Designing an antibody against ferrous iron transport protein A

How can an antibody grip a surface that is both greasy and charged? The site on ferrous iron transport protein A from Curtobacterium mixes valine, alanine and leucine with arginine, lysine and aspartate, beside a proline-rich loop. A binder has to cover the nonpolar parts without burying charges that lack partners.

Target sequence: MTDPDLPTTGPSQAALARARALAALDGAELGDRLVVRAHDGDGARDALGELTDRTADTVTIATRRGPVTVRRSDVVAAKPVPPPPPRRARRSEVEPSS

Starting antibody variable domains: VH: QVQLQESGPGLVKPSETLSLTCTVSGGSISSGRYIWGWIRQPPGKGLEWIGSIYSSGSTDYNPSLKSRVTISVDTSKNQFSLKMNSMTAADTAVYYCARDIEGYFSDEGGGYGVIFGYWGQGTLVTVSS VL: QSALTQPPSVSGAPGQRVAISCTGSSANGGEFGFVHWYQQLPRTAPKLLIYGDNQRPSGVPDRFSGSQSGTSASLVITGLQPEDEADYFCQSTDSTGEAVVFGTGTKVTVL

Structure prediction before any mutation:
């Protein structure tokens, strides 16, 4: 018996990606590091960085090129990402109290 | 549809500077907010990103090459270019120019995550004494 | 220099499933953004095959799919066809988001 509705015919990869993305954004705390892909006009772009703000309709990601505010309605995909490696935290980067 | 074509010398002597140009047609470098890149591939080997330039003029470079690479744009000629100093035999490769399939965000803050959707055909550069 | 690690080669008969892994190292990054995949047929430029971990550009058959878990991503080809014989490269960013990192490449051979 074959199932004619196997994943090769479903609409669902984009919808699943979006649902997972919104769940990841809703579960994130401020300061969590994320990558978010969102529509922008006729294209799309990524924002990678720390979640710094959210409203009912938006999230704001602090990227290396500045903050990016993304409307939830534009979200295509999102996921948590690992923090960057620590800066070289040698003695020159840490001021001793003595 | 946008098309990219590399041009420049196919042969460069050791210690000299490579200068390549990518000519863009079917679209304008200045009309969108796209990321333009240079990627190379030594014969029989993998892809290595050299650097990217944004329509704003900002650049990002591969840290291992940054000291000897300059990427620039000439909007009047609809071209962007690569200069790479101090060429050695290890720099022999096919050089590709490419463009991101997306744009970057419209406000002053940047997006990133370059996805090279449009590629030139590539040009072989041989470094030989 | 920094690279995402891929197996050098994989093979399968027509109709079979093959999978290609793409793994970052803790120091080198590359696993810190979405993963993209390129197909490179012999003597041609790379062609974008999968982007954003699992999205297919228009014209790419649905037998190509991508996934990611943690610091590892995979390209899966089901129903392998002779024309799928090519080199495949993954791509992501380093931990800063400033540098593009390619994988080491995988040759797919169709038996």
């Amino acid at each position: 018996m074959t199932d004619p509705d196997l994943p090769t015919t479903g609409p669902s990869q984009a919808a699943l990606a979006r649902a997972r993305a919104l769940a990841a954004l809703d579960g994130a705390e401020l300061g969590d590091r994320l990558v978010v892909r969102a529509h922008d006009g006729d294209g799309a772009r990524d924002a990678l960085g720390e979640l710094t703000d959210r409203t009912a309709d938006t999230v704001t990601i602090a990227t290396r090129r500045g903050p990016v505010t993304v409307r939830r309605s534009d979200v295509v995909a999102a996921k948590p990402v690992p923090p960057p490696p620590p800066r070289r935290a040698r003695r020159s980067e840490v001021e001793p109290s003595s | 549809q946008v098309q990219l074509q590399e041009s420049g010398p196919g042969l460069v002597k050791p210690s000299e500077t490579l200068s390549l140009t990518c000519t863009v047609s079917g679209g304008s470098i200045s009309s969108g907010r796209y990321i333009w890149g240079w990627i190379r591939q030594p014969p029989g080997k993998g892809l290595e990103w050299i650097g990217s330039i944004y329509s704003s003029g900002s650049t990002d470079y591969n840290p291992s090459l940054k000291s000897r690479v300059t990427i620039s744009v000439d909007t009047s000629k609809n071209q962007f270019s690569l200069k790479m100093n101090s060429m050695t035999a290890a720099d022999t490769a096919v050089y590709y120019c490419a463009r991101d399939i997306e744009g970057y965000f419209s406000d002053e803050g940047g997006g990133y995550g370059v996805i090279f959707g449009y590629w030139g055909q590539g040009t072989l550069v041989t470094v030989s004494s | 220099q920094s690279a995402l690690t891929q197996p050098p080669s994989v093979s399968g008969a027509p109709g079979q499933r093959v999978a290609i892994s793409c793994t970052g190292s803790s120091a080198n990054g590359g696993e810190f953004g979405f993963v993209h995949w390129y197909q490179q047929l012999p003597r041609t430029a790379p062609k974008l095959l999968i982007y954003g971990d699992n999205q297919r550009p228009s014209g790419v058959p649905d037998r190509f799919s991508g996934s990611q878990s943690g610091t590892s991503a995979s390209l899966v080809i089901t129903g392998l066809q002779p024309e799928d014989e090519a080199d495949y490269f993954c791509q992501s960013t380093d931990s800063t988001g400033e540098a593009v990192v390619f994988g080491t490449g995988t040759k797919v051979t169709v038996l």

All structures and binding effects here are inferred by computation, not observed. Numbering is sequential along each chain. Residues labelled heavy-chain or light-chain are the antibody's, and each mutant is made from, and compared with, the best so far, called the working design.

1. Would the light-chain F34I mutant be predicted to bind less well than the working design? Yes, much weaker binding is predicted. Light-chain Phe34, in CDR-L1, lies against the target's Val35, Val36, Arg37, Asp46, Ala77 and Lys79. With isoleucine, no reliable complex emerges. Both side chains are hydrophobic, so this patch probably needs the breadth of a flat ring.

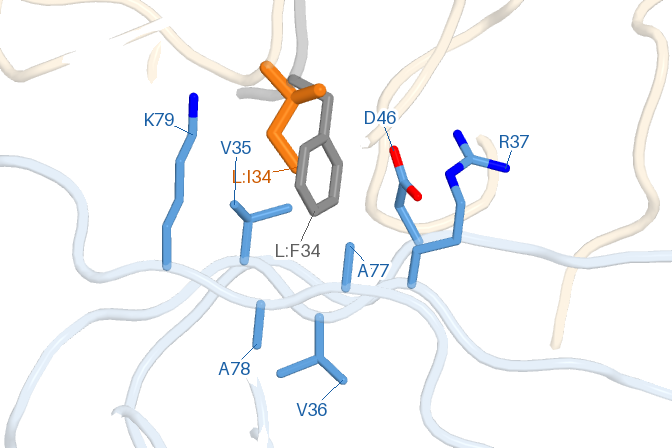
Light-chain F34I near target Val35, Arg37 and Ala77, with the old side chain gray, the new one orange and the target blue. Throughout, dashed lines are the polar contacts of just the one model drawn; the description keeps to bonds found in a majority of the models.

2. Is heavy-chain Y112L + light-chain F34R worth synthesizing, going by predicted affinity? No, it is predicted to bind far worse. Heavy-chain Tyr112, in CDR-H3, rests on the target's Leu48 and Thr63, and the mutant cannot be placed confidently. Both rings are gone, and the arginine would bring positive charge toward the target's Arg37 and Lys79. Either replacement could be responsible.

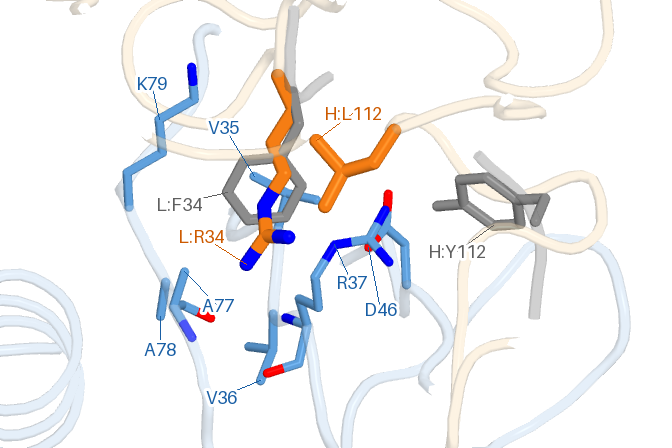
Light-chain F34R + heavy-chain Y112L, with target Val35, Arg37, Asp46 and Lys79.

3. What is the expected binding outcome of light-chain F32Y + Q55E? Greatly improved binding is predicted. In CDR-L1, tyrosine covers the target's Pro82 just as phenylalanine does. In CDR-L2, the glutamine grazes target Ala17, whereas the glutamate grazes Val76. Rings suit proline, and an acid may suit this basic site, but these contacts neither explain the gain nor apportion it. Both replacements enter the working design.

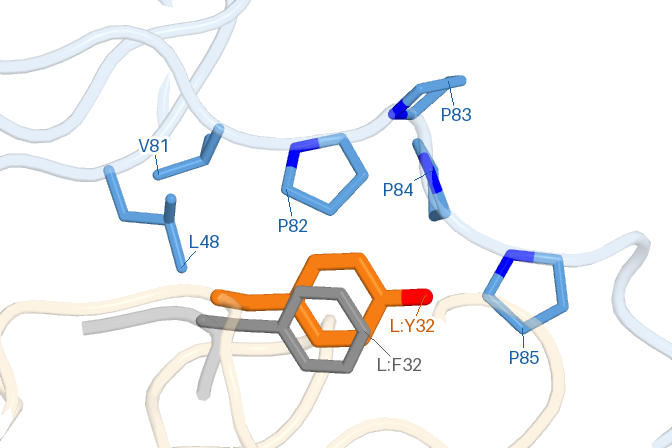
Light-chain F32Y beside the target's Val81 to Pro85.

4. Would heavy-chain G109F + light-chain Y32L be expected to weaken binding? Yes, a large loss is predicted. Heavy-chain Gly109, in CDR-H3, only brushes the target's Val68, while light-chain Tyr32 covers Pro82. The mutant has no dependable pose. Phenylalanine may crowd a loop that needs glycine's flexibility, or leucine may fit the proline poorly.

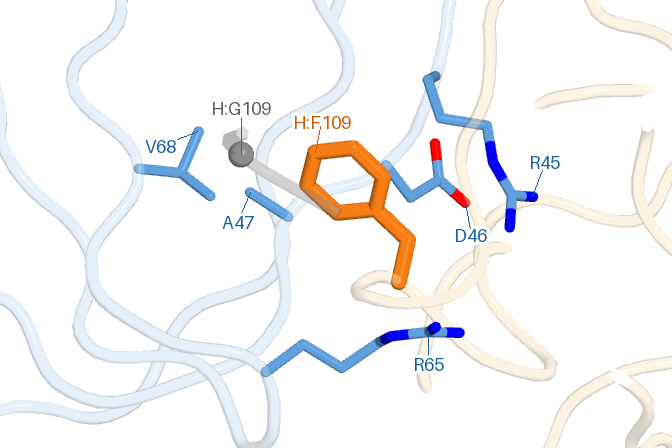
Heavy-chain G109F near target Arg45, Arg65 and Val68.

5. Is heavy-chain G109S + light-chain D53Y worth making? No, its predicted binding is far worse. Light-chain Asp53, in CDR-L2, initially paired with target Lys79, forms a salt bridge with Arg20 in the working design. Tyrosine cannot supply that charge, and the model settles on no convincing complex. The loss of heavy-chain Gly109 may also contribute.

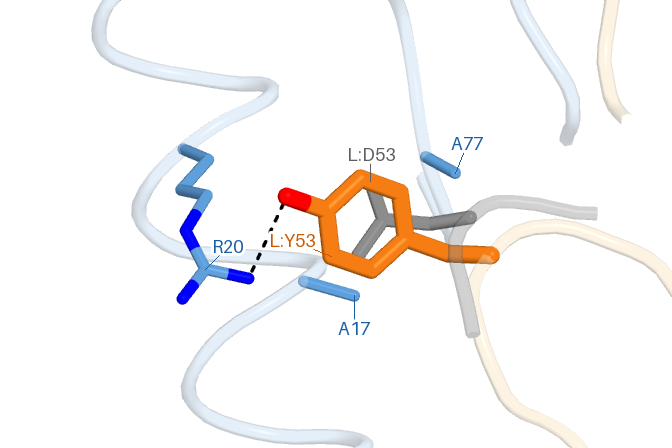
Light-chain D53Y with target Ala17, Arg20 and Ala77.

6. What is expected of heavy-chain S58G + light-chain Y32I? Its computed binding is sharply diminished. Heavy-chain Ser58, in CDR-H2, has only marginal contact with the target's Arg65, and the mutant's placement is uncertain. As with leucine, an aliphatic side chain displaces the ring over target Pro82. That suggests an aromatic preference, although neither replacement is tested alone.

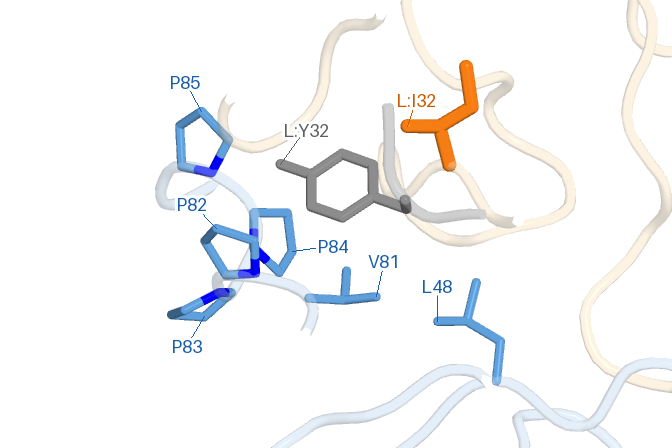
Light-chain Y32I beside the target's Val81 to Pro85.

7. Would light-chain G97K be expected to bind less well? Yes, a large drop is predicted. This CDR-L3 glycine skims the target's Leu48, while the lysine finds no lasting partner. The pose shifts: light-chain Glu31 and Glu98 gain salt bridges with target Arg33 and Arg65, but CDR-H3 loses contacts with Ala44 and Val68. A long cation may be unwelcome among these arginines, or the loop may need glycine.

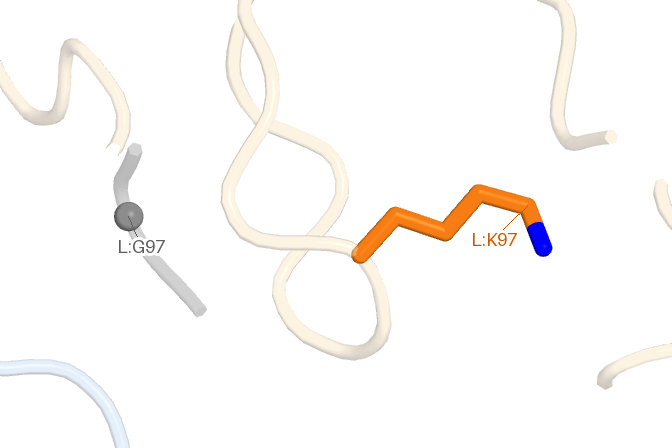
Light-chain G97K, with no target residue near enough to be drawn.

8. Does heavy-chain Y112F + G113F merit synthesis? No, far weaker binding is predicted. Heavy-chain Tyr112 spans the target's Ala47, Leu48, Thr63 and Arg65, but phenylalanine keeps only Leu48. Its CDR-H3 neighbour, previously without a steady contact, now covers target Val35 and Asp46 to Leu48 and hydrogen-bonds through its backbone to Arg37. Yet the pose moves, and the loop loses bonds to Asp40 and Ala44. The new packing apparently costs more than it returns.

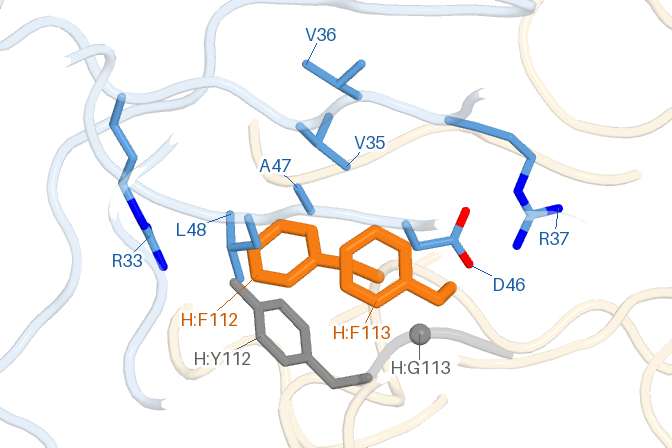
Heavy-chain Y112F + G113F with target Val35, Arg37, Asp46 and Leu48.

9. What is the expected outcome of heavy-chain G111D? Diminished binding is predicted. The CDR-H3 glycine brushes the target's Arg45, whereas the aspartate presses against Leu48, a poor partner for a charge. Heavy-chain Ser106 also loses its backbone bond to target Asp40, and heavy-chain Tyr112 leaves Thr63. Even at a basic site, an added acid seems to need the right neighbour.

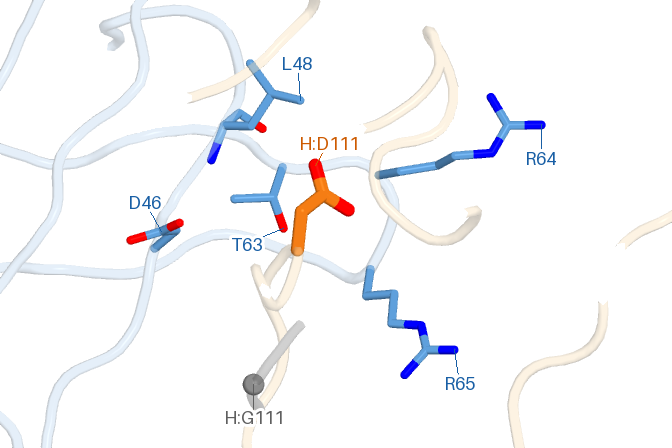
Heavy-chain G111D near target Asp46, Leu48 and Arg65.

10. Is weaker binding predicted for heavy-chain I35T + light-chain F34R? Yes, a steep drop is expected. Heavy-chain position 35, in CDR-H1, makes no steady target contact with either side chain. The arginine keeps none of light-chain Phe34's packing around target Val35 and Ala77, and the antibody docks differently. Given the F34I result, the missing ring is the likelier cause.

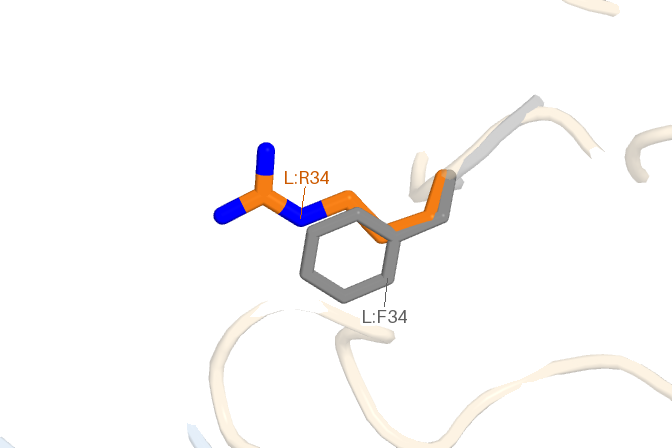
Light-chain F34R, with no target residue within drawing range.

11. Is light-chain E55N + D94W worth synthesizing? No, it is expected to bind far worse. Light-chain Glu55 and Asp94, the latter in CDR-L3, lie only loosely against the target's Val76 and Leu48, respectively. The mutant yields no trustworthy pose. Such light contacts explain little, though losing both acids or adding tryptophan's bulk could matter.

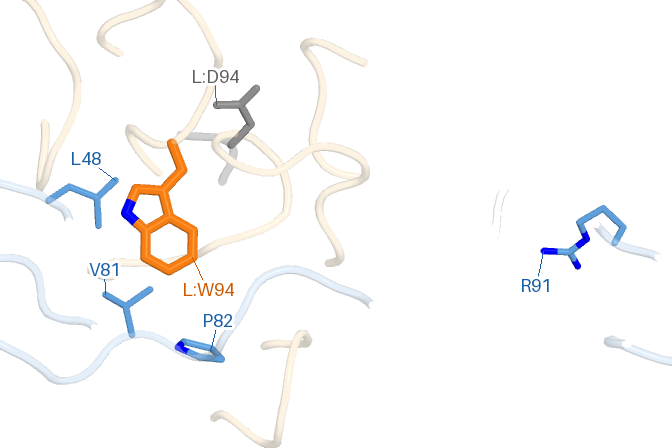
Light-chain D94W with target Leu48, Val81, Pro82 and Arg91.

12. What should we expect from light-chain S26D? Its predicted binding improves. The CDR-L1 serine sits against the target's Pro82, while the aspartate has no steady contact. Light-chain Phe34 picks up target Val36, but heavy-chain Glu102 and Phe105 lose Ala44 and Val68, respectively. These exchanges do not clearly explain the gain, which might reflect longer-range attraction to the basic site. The replacement joins the working design.

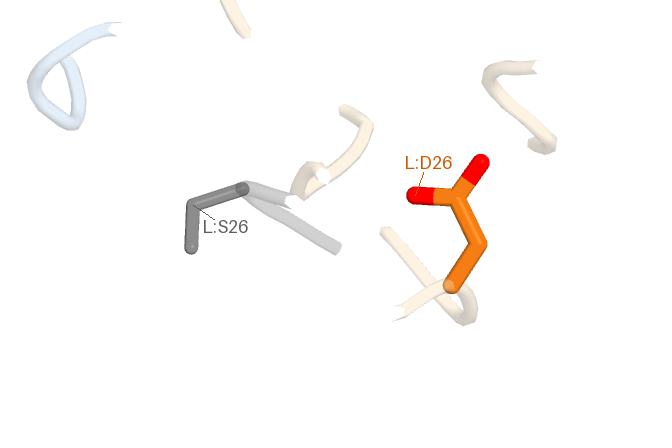
Light-chain S26D, with no target residue close enough to appear.

13. Would heavy-chain D107E + G111P be expected to bind less well? No, better binding is predicted. In CDR-H3, the aspartate grazes the target's Arg45 and Arg65, and the glutamate only Arg65. The proline also brushes Arg65, where glycine has no steady contact. Heavy-chain Tyr112 gains a hydrogen bond to the backbone of target Leu48. Proline may stiffen the loop helpfully without aspartate's charge, but the credit cannot be divided. Both replacements are carried forward.

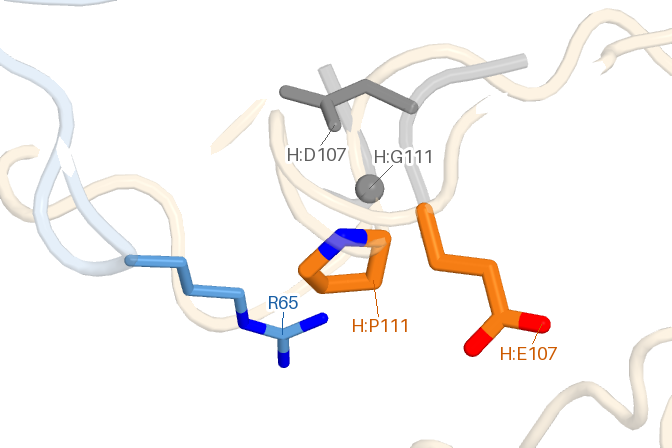
Heavy-chain D107E + G111P with target Arg65.

14. Is heavy-chain Y112I + light-chain F34N worth making? No, predicted binding falls heavily. Heavy-chain Tyr112 now covers the target's Asp46 to Leu48, and light-chain Phe34 covers Val35 to Arg37, Asp46, Ala77 and Ala78. No credible complex appears without them. Isoleucine cannot reproduce the tyrosine's hydrogen bond, and asparagine is probably too small and polar for the phenylalanine's patch.

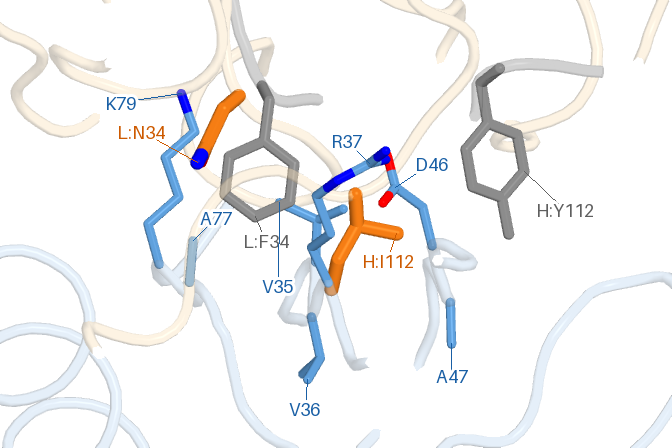
Heavy-chain Y112I + light-chain F34N with target Val35, Arg37, Asp46 and Ala47.

15. What is the expected outcome of heavy-chain F105R + light-chain E55K? Its modelled binding is diminished. Heavy-chain Phe105, in CDR-H3, leans on the target's Asp40; arginine keeps that contact, reaches Gly41 and forms a salt bridge with Asp42. The lysine loses the glutamate's faint contacts with target Gln13, Ala14 and Val76. Both replacements add positive charge, which may outweigh the new bridge.

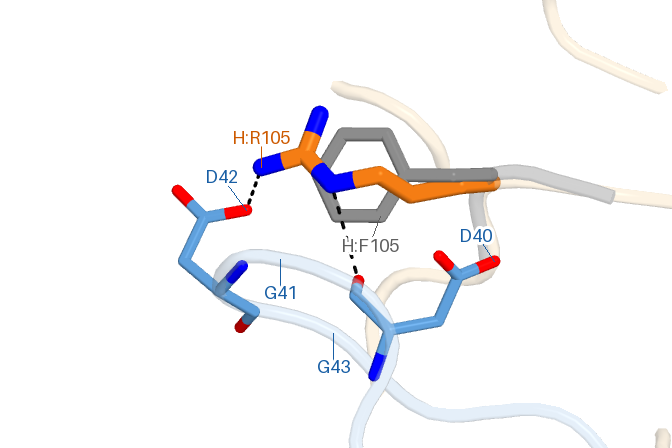
Heavy-chain F105R beside the target's Asp40 to Gly43.

16. Would heavy-chain Y104F + G113S be predicted to bind less well? No, comparable binding is expected. In CDR-H3, the tyrosine skims the target's Asp40 and Ala44, whereas phenylalanine packs against Arg37 and Ala44. The glycine brushes Arg37 and Asp46, the serine only Asp46. Heavy-chain Phe105 gains a backbone bond to target Ala44, but heavy-chain Glu102 loses its salt bridge with Arg37. The changes seem to cancel, and the working design stays as it is.

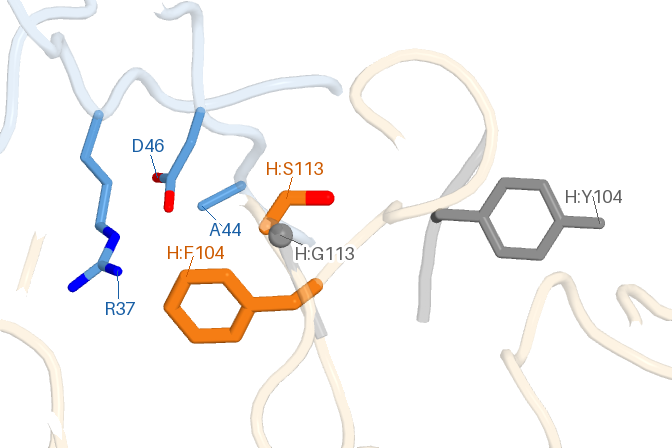
Heavy-chain Y104F + G113S with target Arg37, Ala44 and Asp46.

The best design overall is mutant 13, carrying light-chain S26D + F32Y + Q55E and heavy-chain D107E + G111P. It is predicted to bind far better than the start, with a confidently modelled interface.

Final sequence: VH: QVQLQESGPGLVKPSETLSLTCTVSGGSISSGRYIWGWIRQPPGKGLEWIGSIYSSGSTDYNPSLKSRVTISVDTSKNQFSLKMNSMTAADTAVYYCARDIEGYFSEEGGPYGVIFGYWGQGTLVTVSS VL: QSALTQPPSVSGAPGQRVAISCTGSDANGGEYGFVHWYQQLPRTAPKLLIYGDNERPSGVPDRFSGSQSGTSASLVITGLQPEDEADYFCQSTDSTGEAVVFGTGTKVTVL

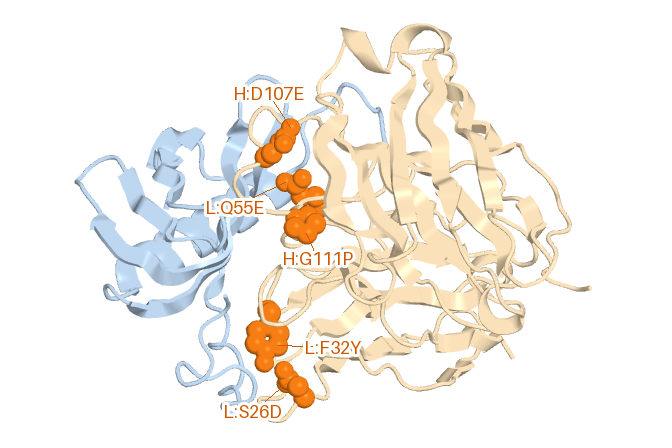
The final complex, with the target pale blue, the antibody pale orange and side chains that differ from the start as orange spheres.

What does this target want? The predictions favor aromatic rings on its nonpolar patches: light-chain Phe34 over target Val35 and Ala77, light-chain Tyr32 on Pro82, and heavy-chain Tyr112 against Leu48, bonding to its backbone. Only Phe34 is tested in isolation.

Around these, they favor acids that meet the target's arginines. Heavy-chain Asp60, Glu102 and Glu108 pair with Arg65, Arg37 and Arg45, respectively, and light-chain Asp53 and Glu98 with Arg20 and Arg64. Backbone hydrogen bonds from heavy-chain Gly103 to target Ala44, light-chain Gly33 to Lys79 and light-chain Ser95 to Arg33 complete the fit. Acids at light-chain positions 26 and 55 and proline at heavy-chain position 111 accompany predicted gains despite little direct contact.

The predictions discourage trading those rings for aliphatic or polar side chains, adding lysine or arginine, and pressing an acid against target Leu48. More tentatively, they favor keeping glycine at heavy-chain position 109 and avoiding bulk at heavy-chain position 113.